Biochemist: This site on a bacterial TfoX N-terminal domain-containing protein mixes greasy methionines and aromatic rings with charged side chains. How does a nanobody bury the first kind without stranding the second away from water?

The target is: MTAKDFQRIALSLDGVEEGSHMGAVDFRVGGRIFATLASVKQGYGNLMLTPEVQAEFLAERPDLFLPIHGGWGKMGMTYIRLAEADEDSLRGALHSAWKLRMDKNKKSGKSAGRRAGKAAKSR

The starting nanobody, numbered sequentially along its chain, is: QLQLVESGGGLVQAGGSMRLSCAASGSIEDYFMGWHRQAPGKQRELVAAIFEDTTYYDDSVKGRFTISRDNTKNTVYLQMNSLKVEDTAVYYCARPPASLIGVEVYWGQGTQVTVSS

Structural biologist: All the structures and outcomes here come from computation, not experiment. Each variant swaps binder residues in the working design, the best one so far.

Biochemist: What's the predicted outcome of leucine in place of Thr54, in CDR2?

Structural biologist: The starting design has no reliable pose, so none of its residues has known partners. No meaningful shift is predicted, and the pose stays uncertain.

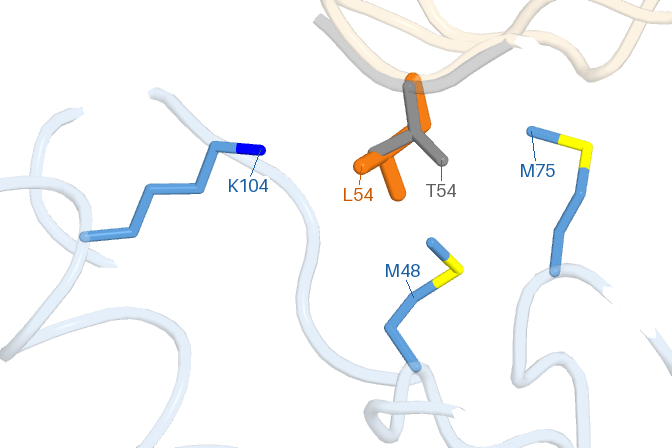
Leucine in place of Thr54 near target Met48, Met75 and Lys104, with the old binder overlaid on the new pose, the old side chain gray, the new orange and target residues blue. Dashes in these pictures mark polar contacts in a single prediction; the text follows the consensus of the predictions, so the two can differ.

Biochemist: Does alanine in place of Thr54 enhance binding?

Structural biologist: No, predicted binding is about the same. Neither a larger nor a smaller side chain here settles the pose.

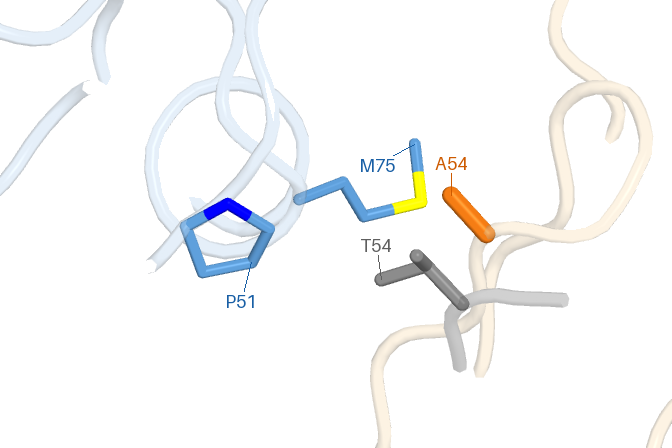
Alanine in place of Thr54, with target Pro51 and Met75.

Biochemist: Take tyrosine in place of Phe32, alanine in place of Asp53 and phenylalanine in place of Tyr56. Beneficial, detrimental or neutral?

Structural biologist: Detrimental, in the prediction. Without a trustworthy pose, contacts cannot say why.

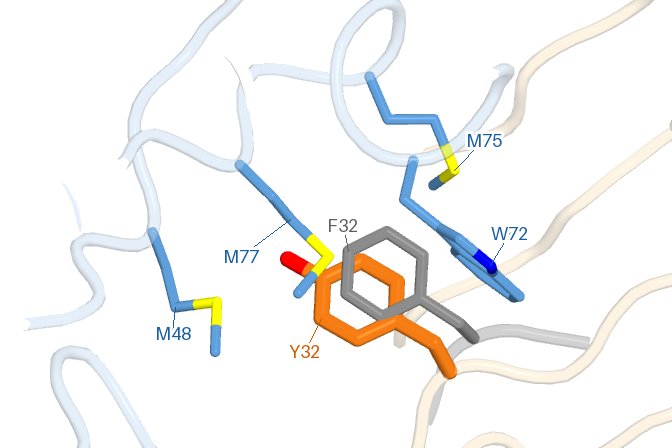
Tyrosine in place of Phe32, with target Met48, Trp72, Met75 and Met77.

Biochemist: With arginine in place of Glu52 and alanine in place of both Pro96 and Gly102, how does the binder compare?

Structural biologist: It is predicted to bind worse than the working design. Charge and loop flexibility change together, and the cause is unresolved.

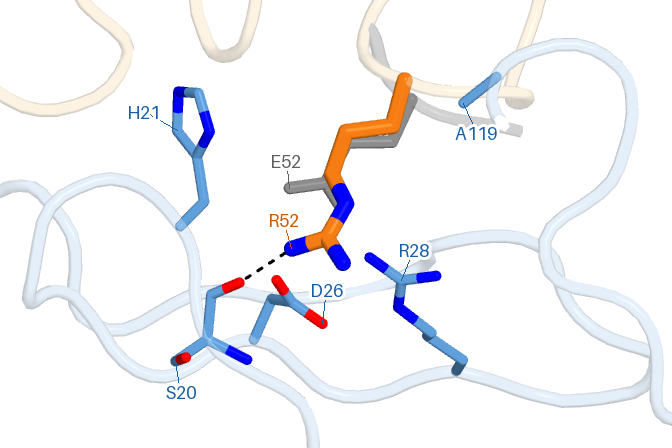
Arginine in place of Glu52, overlaid on the new pose, with target His21, Asp26 and Arg28.

Biochemist: Could aspartate in place of Glu29, in CDR1, cost some grip?

Structural biologist: No, the modelled grip stays much as before. The shorter side chain keeps its charge, and the pose remains undefined.

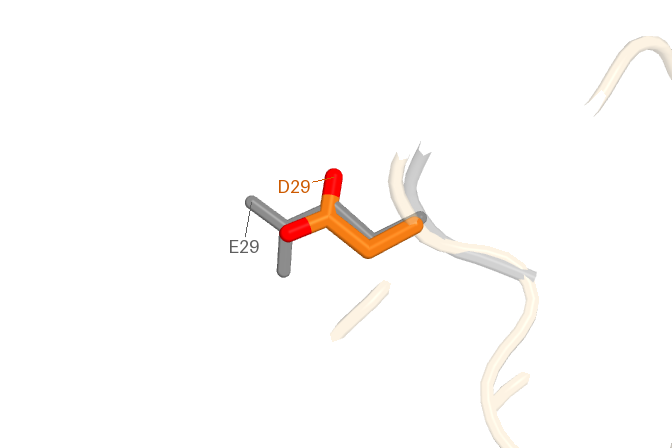
Aspartate in place of Glu29, overlaid on the new pose, with no target residue close enough to draw.

Biochemist: What comes of aspartate in place of Glu29, glutamate in place of Gly102 and phenylalanine in place of Tyr106?

Structural biologist: No meaningful shift in predicted binding, and no dependable contacts.

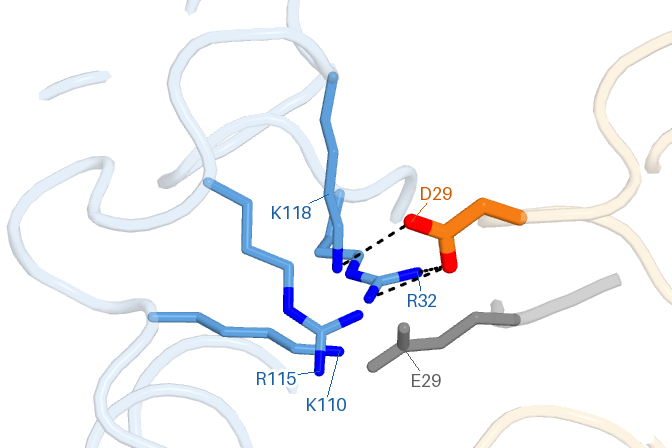
Aspartate in place of Glu29, with target Arg32, Lys110, Arg115 and Lys118.

Biochemist: Do serine in place of Thr54, alanine in place of Ser99 and leucine in place of Ile101 enhance binding?

Structural biologist: No, computed binding is essentially unaltered. These conservative swaps leave the binder's placement in doubt.

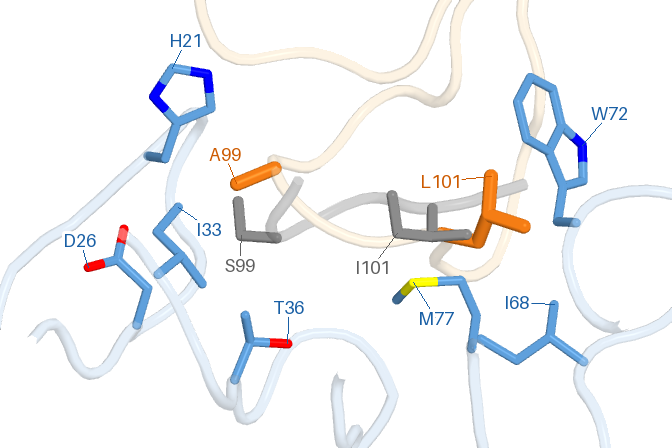
Alanine in place of Ser99 and leucine in place of Ile101, with target His21, Trp72 and Met77.

Biochemist: Which label fits asparagine in place of Tyr31, aspartate in place of Tyr56 and arginine in place of Glu104?

Structural biologist: Neutral, by prediction. Despite the lost rings and altered charges, the pose is still unsettled.

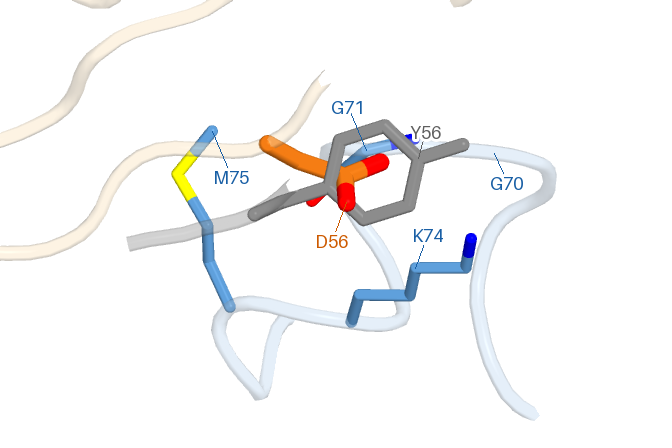
Aspartate in place of Tyr56, with target Gly70, Gly71, Lys74 and Met75.

Biochemist: How does the binder compare with aspartate in place of Tyr56, tryptophan in place of Ile101 and arginine in place of Tyr106?

Structural biologist: It is expected to bind worse, with no reliable contacts to explain it. The starting sequence remains the working design.

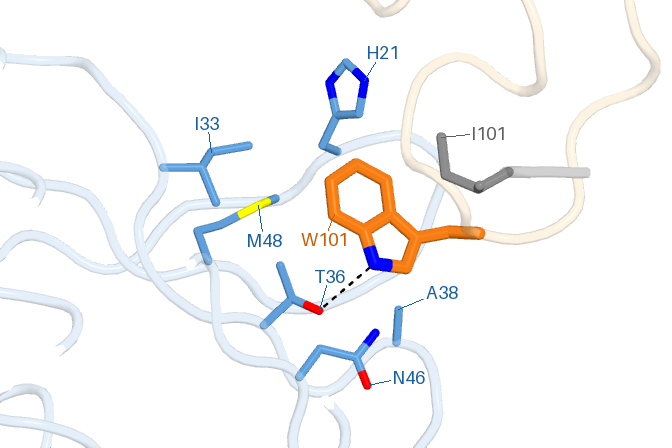
Tryptophan in place of Ile101, overlaid on the new pose, with target His21, Asn46 and Met48.

Biochemist: Could leucine in place of Phe32, alanine in place of Asp53 and leucine in place of Pro96 cost some grip?

Structural biologist: No, the predicted grip tightens, and a credible pose appears. Binder Leu32 rests against target Gly71, Trp72 and Met75, and Leu96 in CDR3 meets the same tryptophan. Binder Ala53 has no steady partner. Covering that nonpolar patch plausibly helps, as may freeing the loop from proline, but no swap is isolated. All three enter the working design.

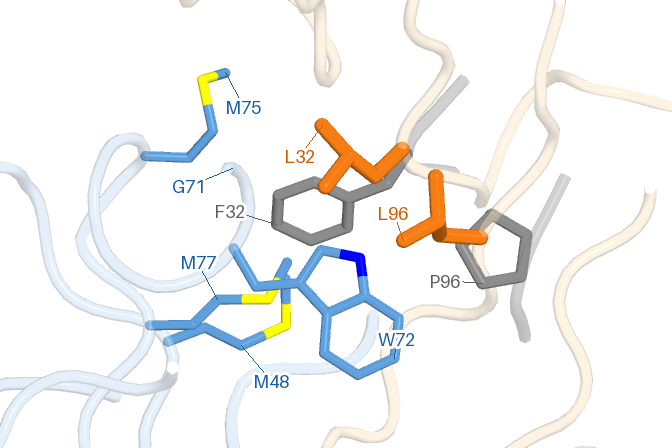
Leucine in place of both Phe32 and Pro96, with target Gly71, Trp72 and Met75.

Biochemist: What's the outcome of tyrosine in place of Ala49, alanine in place of Phe51 and tyrosine in place of Glu52?

Structural biologist: Beforehand, Ala49 grazes target Met75, Phe51 lies against target Met48, and Glu52 forms a salt bridge with target Arg101. The prediction is a large reduction, and the pose becomes unreliable. Losing the charge pair, removing the phenyl ring or crowding the alanine's space could each contribute.

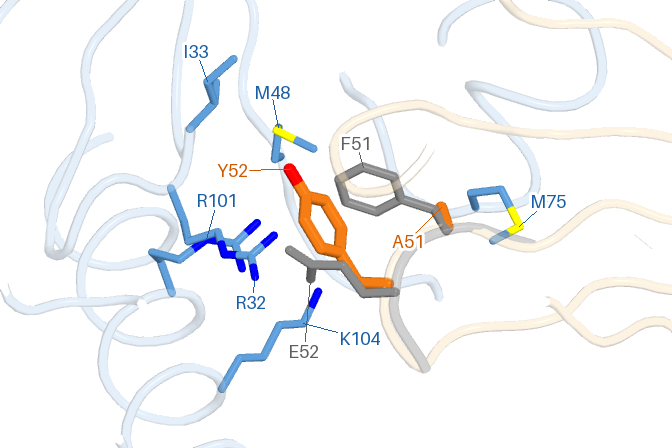
Tyrosine in place of Glu52 and alanine in place of Phe51, laid onto the earlier pose, with target Met48, Met75 and Arg101.

Biochemist: Do phenylalanine in place of Leu32, alanine in place of Ser99 and threonine in place of Val105 enhance binding?

Structural biologist: Leu32 covers target Gly71, Trp72 and Met75, Ser99 only brushes target His21, Thr36 and Ala38, and Val105 has no consistent contact. Yes, predicted binding improves. The restored Phe32 reaches target Met48, Trp72, Met75 and Met77, Ala99 sits against target His21, and Thr105 touches and hydrogen-bonds to target Trp72.

The pose also shifts, bringing in the binder's framework: His36 meets target Trp72 and hydrogen-bonds to the backbone of target Gly70, while Leu46 meets target Gly71. Flexible methionines mould well around an aromatic ring, which may favor phenylalanine, though the credit cannot be divided. All three swaps carry forward.

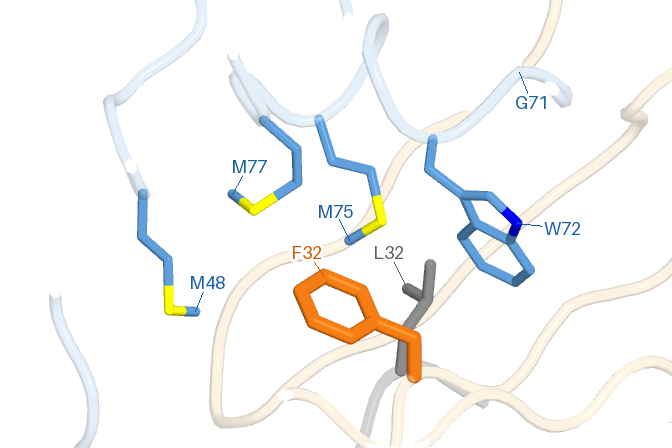
Phenylalanine in place of Leu32, with target Met48, Trp72, Met75 and Met77.

Biochemist: Choose a label for glycine in place of Asp30, leucine in place of Phe32 and isoleucine in place of Ala98.

Structural biologist: Asp30 pairs with target Arg32, Phe32 occupies the methionine cluster, and Ala98 skims target Ile33 and Thr36. The variant is predicted to be strongly detrimental. Gly30 makes a backbone hydrogen bond to target His21, Leu32 returns to its earlier partners, and Ile98 contacts target His21, Thr36 and Trp72. The pose moves, adding contacts through binder Tyr31 and Phe51 but losing those of His36 and Leu46. The additions probably cannot repay the lost salt bridge and packing.

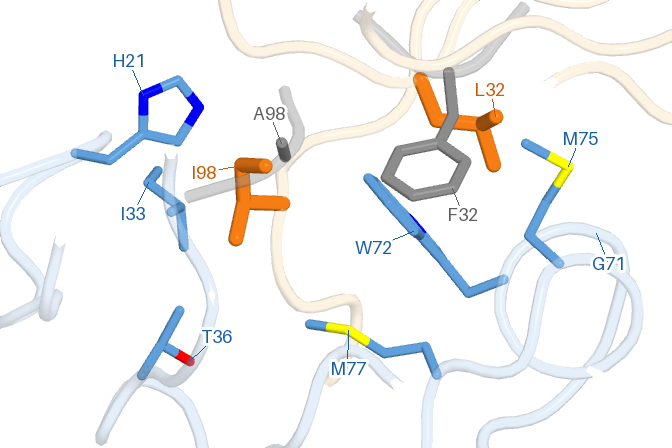
Leucine in place of Phe32 and isoleucine in place of Ala98, with target His21, Thr36, Trp72 and Met75.

Biochemist: With valine in place of Leu96, how does the binder compare with the working design?

Structural biologist: Leu96 leans on target Trp72. The variant is predicted to bind far better. Valine keeps that contact, and binder Tyr56 gains one with target Met75. Meanwhile binder Ile101 leaves target Ile68, and Thr105 loses its hydrogen bond to target Trp72. The contacts alone don't explain so large a gain; perhaps the shorter, beta-branched side chain lets the tryptophan seat more comfortably. Val96 joins the working design.

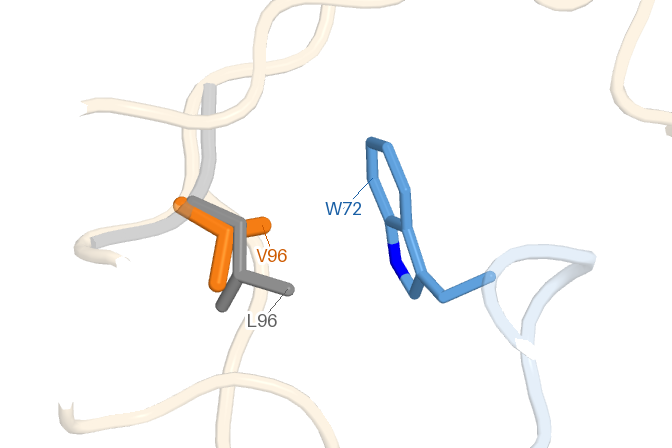
Valine in place of Leu96, with target Trp72.

Biochemist: Could methionine in place of Leu100 loosen the grip?

Structural biologist: Leu100 lies against target His21. No, the computed grip stays about as before. Methionine touches the same ring, suggesting that either nonpolar chain serves. The working design keeps leucine.

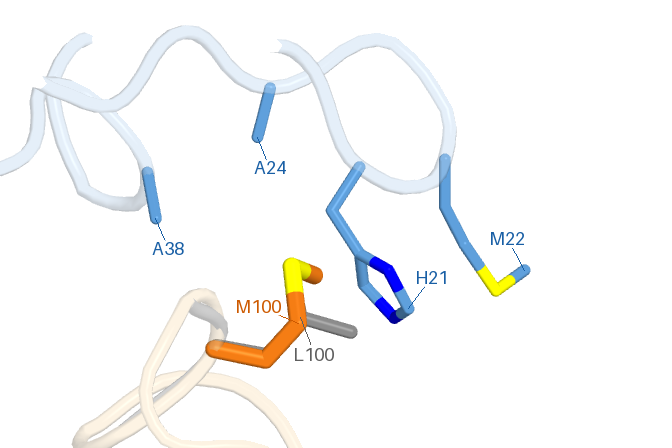
Methionine in place of Leu100, with target His21, Met22, Ala24 and Ala38.

Biochemist: What comes of aspartate in place of Glu52, glutamate in place of Pro97 and tyrosine in place of Val103?

Structural biologist: Glu52 now bridges target Arg32 and Arg101, Pro97 touches target His21, and Val103 touches target Ala38. A large reduction in binding is predicted, with no dependable pose. Aspartate may be too short for both arginines, losing proline may slacken CDR3, and tyrosine may not fit.

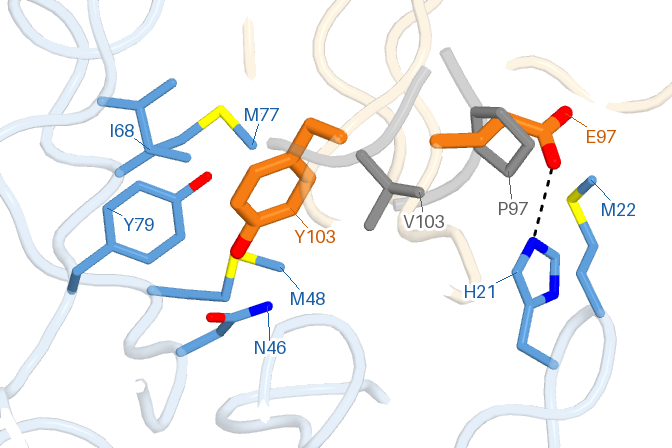
Tyrosine in place of Val103 and glutamate in place of Pro97, with target His21, Met22, Asn46 and Tyr79.

Biochemist: Do valine in place of Phe32, aspartate in place of Phe51 and isoleucine in place of Gly102 enhance binding?

Structural biologist: Phe32 sits among the target's methionines, Phe51 lightly touches target Met48, Met75 and Arg101, and Gly102 makes a backbone hydrogen bond to target Tyr79. No, predicted binding falls sharply, and the pose is uncertain. Possible causes are an underfilled patch, a charge beside greasy residues, and strain where the loop had glycine.

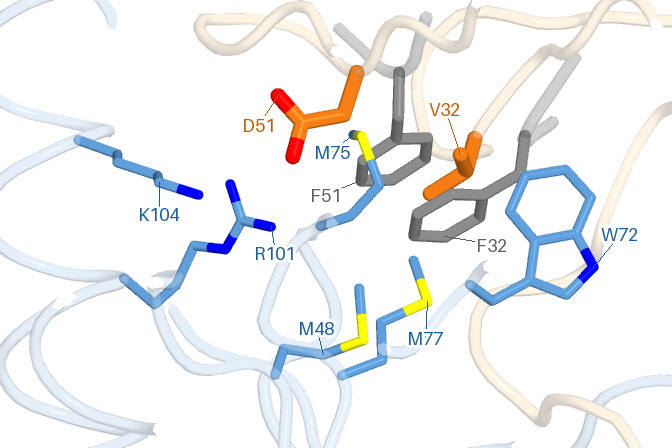
Valine in place of Phe32 and aspartate in place of Phe51, with target Met48, Trp72, Met75 and Arg101.

Biochemist: How would you label glutamine in place of both Asp30 and Pro97, with phenylalanine in place of Ala98?

Structural biologist: Asp30 pairs with target Arg32, Pro97 meets target His21, and Ala98 just reaches target Ile33, Thr36 and Met48. Strongly detrimental, by prediction. Gln30 touches target Arg32 without a charge pair, Gln97 meets target Met22, and Phe98 spreads over target Thr36, Ala38, Met48 and Met77.

In the shifted pose, binder Glu29 and Glu52 gain salt bridges to target Arg32 and Lys104, respectively. But binder Ala99 and Leu100 leave target His21, and Ile101 loses its backbone hydrogen bond to target Asn46. Displacing CDR3 seems to outweigh the new contacts.

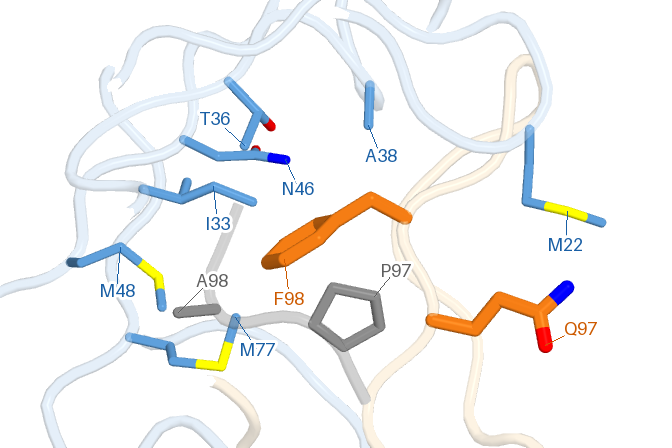
Phenylalanine in place of Ala98 and glutamine in place of Pro97, overlaid on the new pose, with target Met22, Thr36, Met48 and Met77.

Biochemist: With leucine in place of both Phe32 and Phe51, and lysine in place of Val96, how does the binder compare?

Structural biologist: Phe32 nestles in the target's methionine cluster, Phe51 skirts it, and Val96 rests on target Trp72. The variant is expected to bind far worse, and has no convincing pose. Burying lysine's charge could be costly, as could removing both rings.

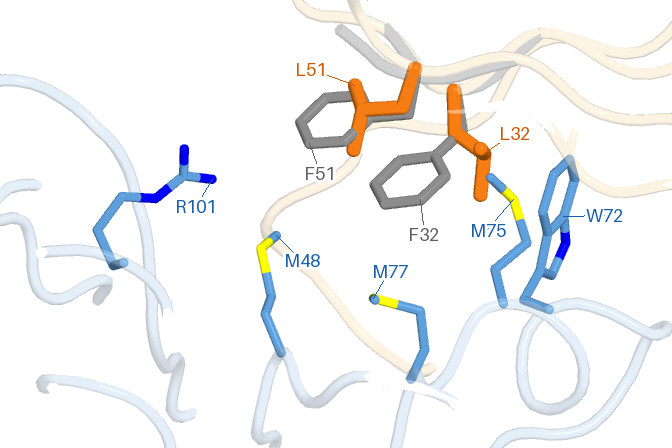
Leucine in place of both Phe32 and Phe51, laid onto the earlier pose, with target Met48, Trp72, Met75 and Met77.

Biochemist: Which design comes out best overall?

Structural biologist: The one carrying Ala53, Val96, Ala99 and Thr105, with Phe32 restored. It is predicted to bind far better than the start, through a confidently modelled interface.

Its sequence is: QLQLVESGGGLVQAGGSMRLSCAASGSIEDYFMGWHRQAPGKQRELVAAIFEATTYYDDSVKGRFTISRDNTKNTVYLQMNSLKVEDTAVYYCARVPAALIGVETYWGQGTQVTVSS

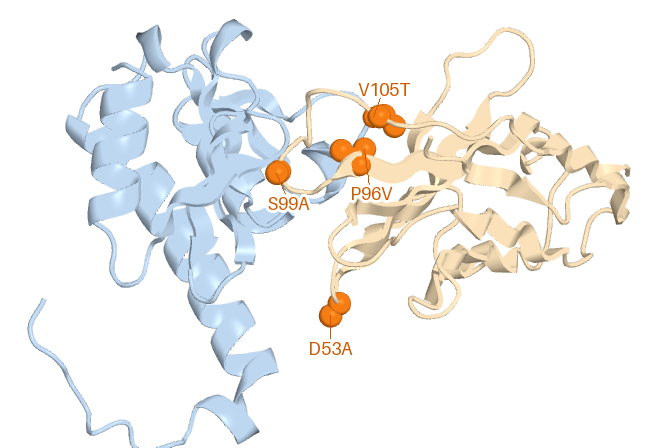
The whole final complex, with the target pale blue, the binder pale orange and side chains that differ from the start as orange spheres.

Biochemist: So what does this target want from a binder?

Structural biologist: The predictions favor a fitted nonpolar core around target Trp72 and the neighboring methionines. The binder supplies an aromatic ring at 32 and a compact branched chain at 96, supported by His36, Leu46, Ala49, Tyr56, Ala94 and Ile101. Valine over leucine at 96 is the only gain traced to a single swap.

They also favor acidic binder residues at the rim, with Asp30 facing target Arg32 and Glu52 reaching target Arg32 and Arg101. In CDR3, nonpolar Pro97, Ala99 and Leu100 gather around target His21, with methionine tolerated at 100, while binder Ile101 and Gly102 make backbone hydrogen bonds to target Asn46 and Tyr79.

The predictions discourage charges at binder positions 51 and 96, bulk at 49 and 98, and removing or shortening those acidic side chains, although each warning rests on combined swaps. New contacts appear to be a poor trade when they pull the framework or CDR3 off its partners.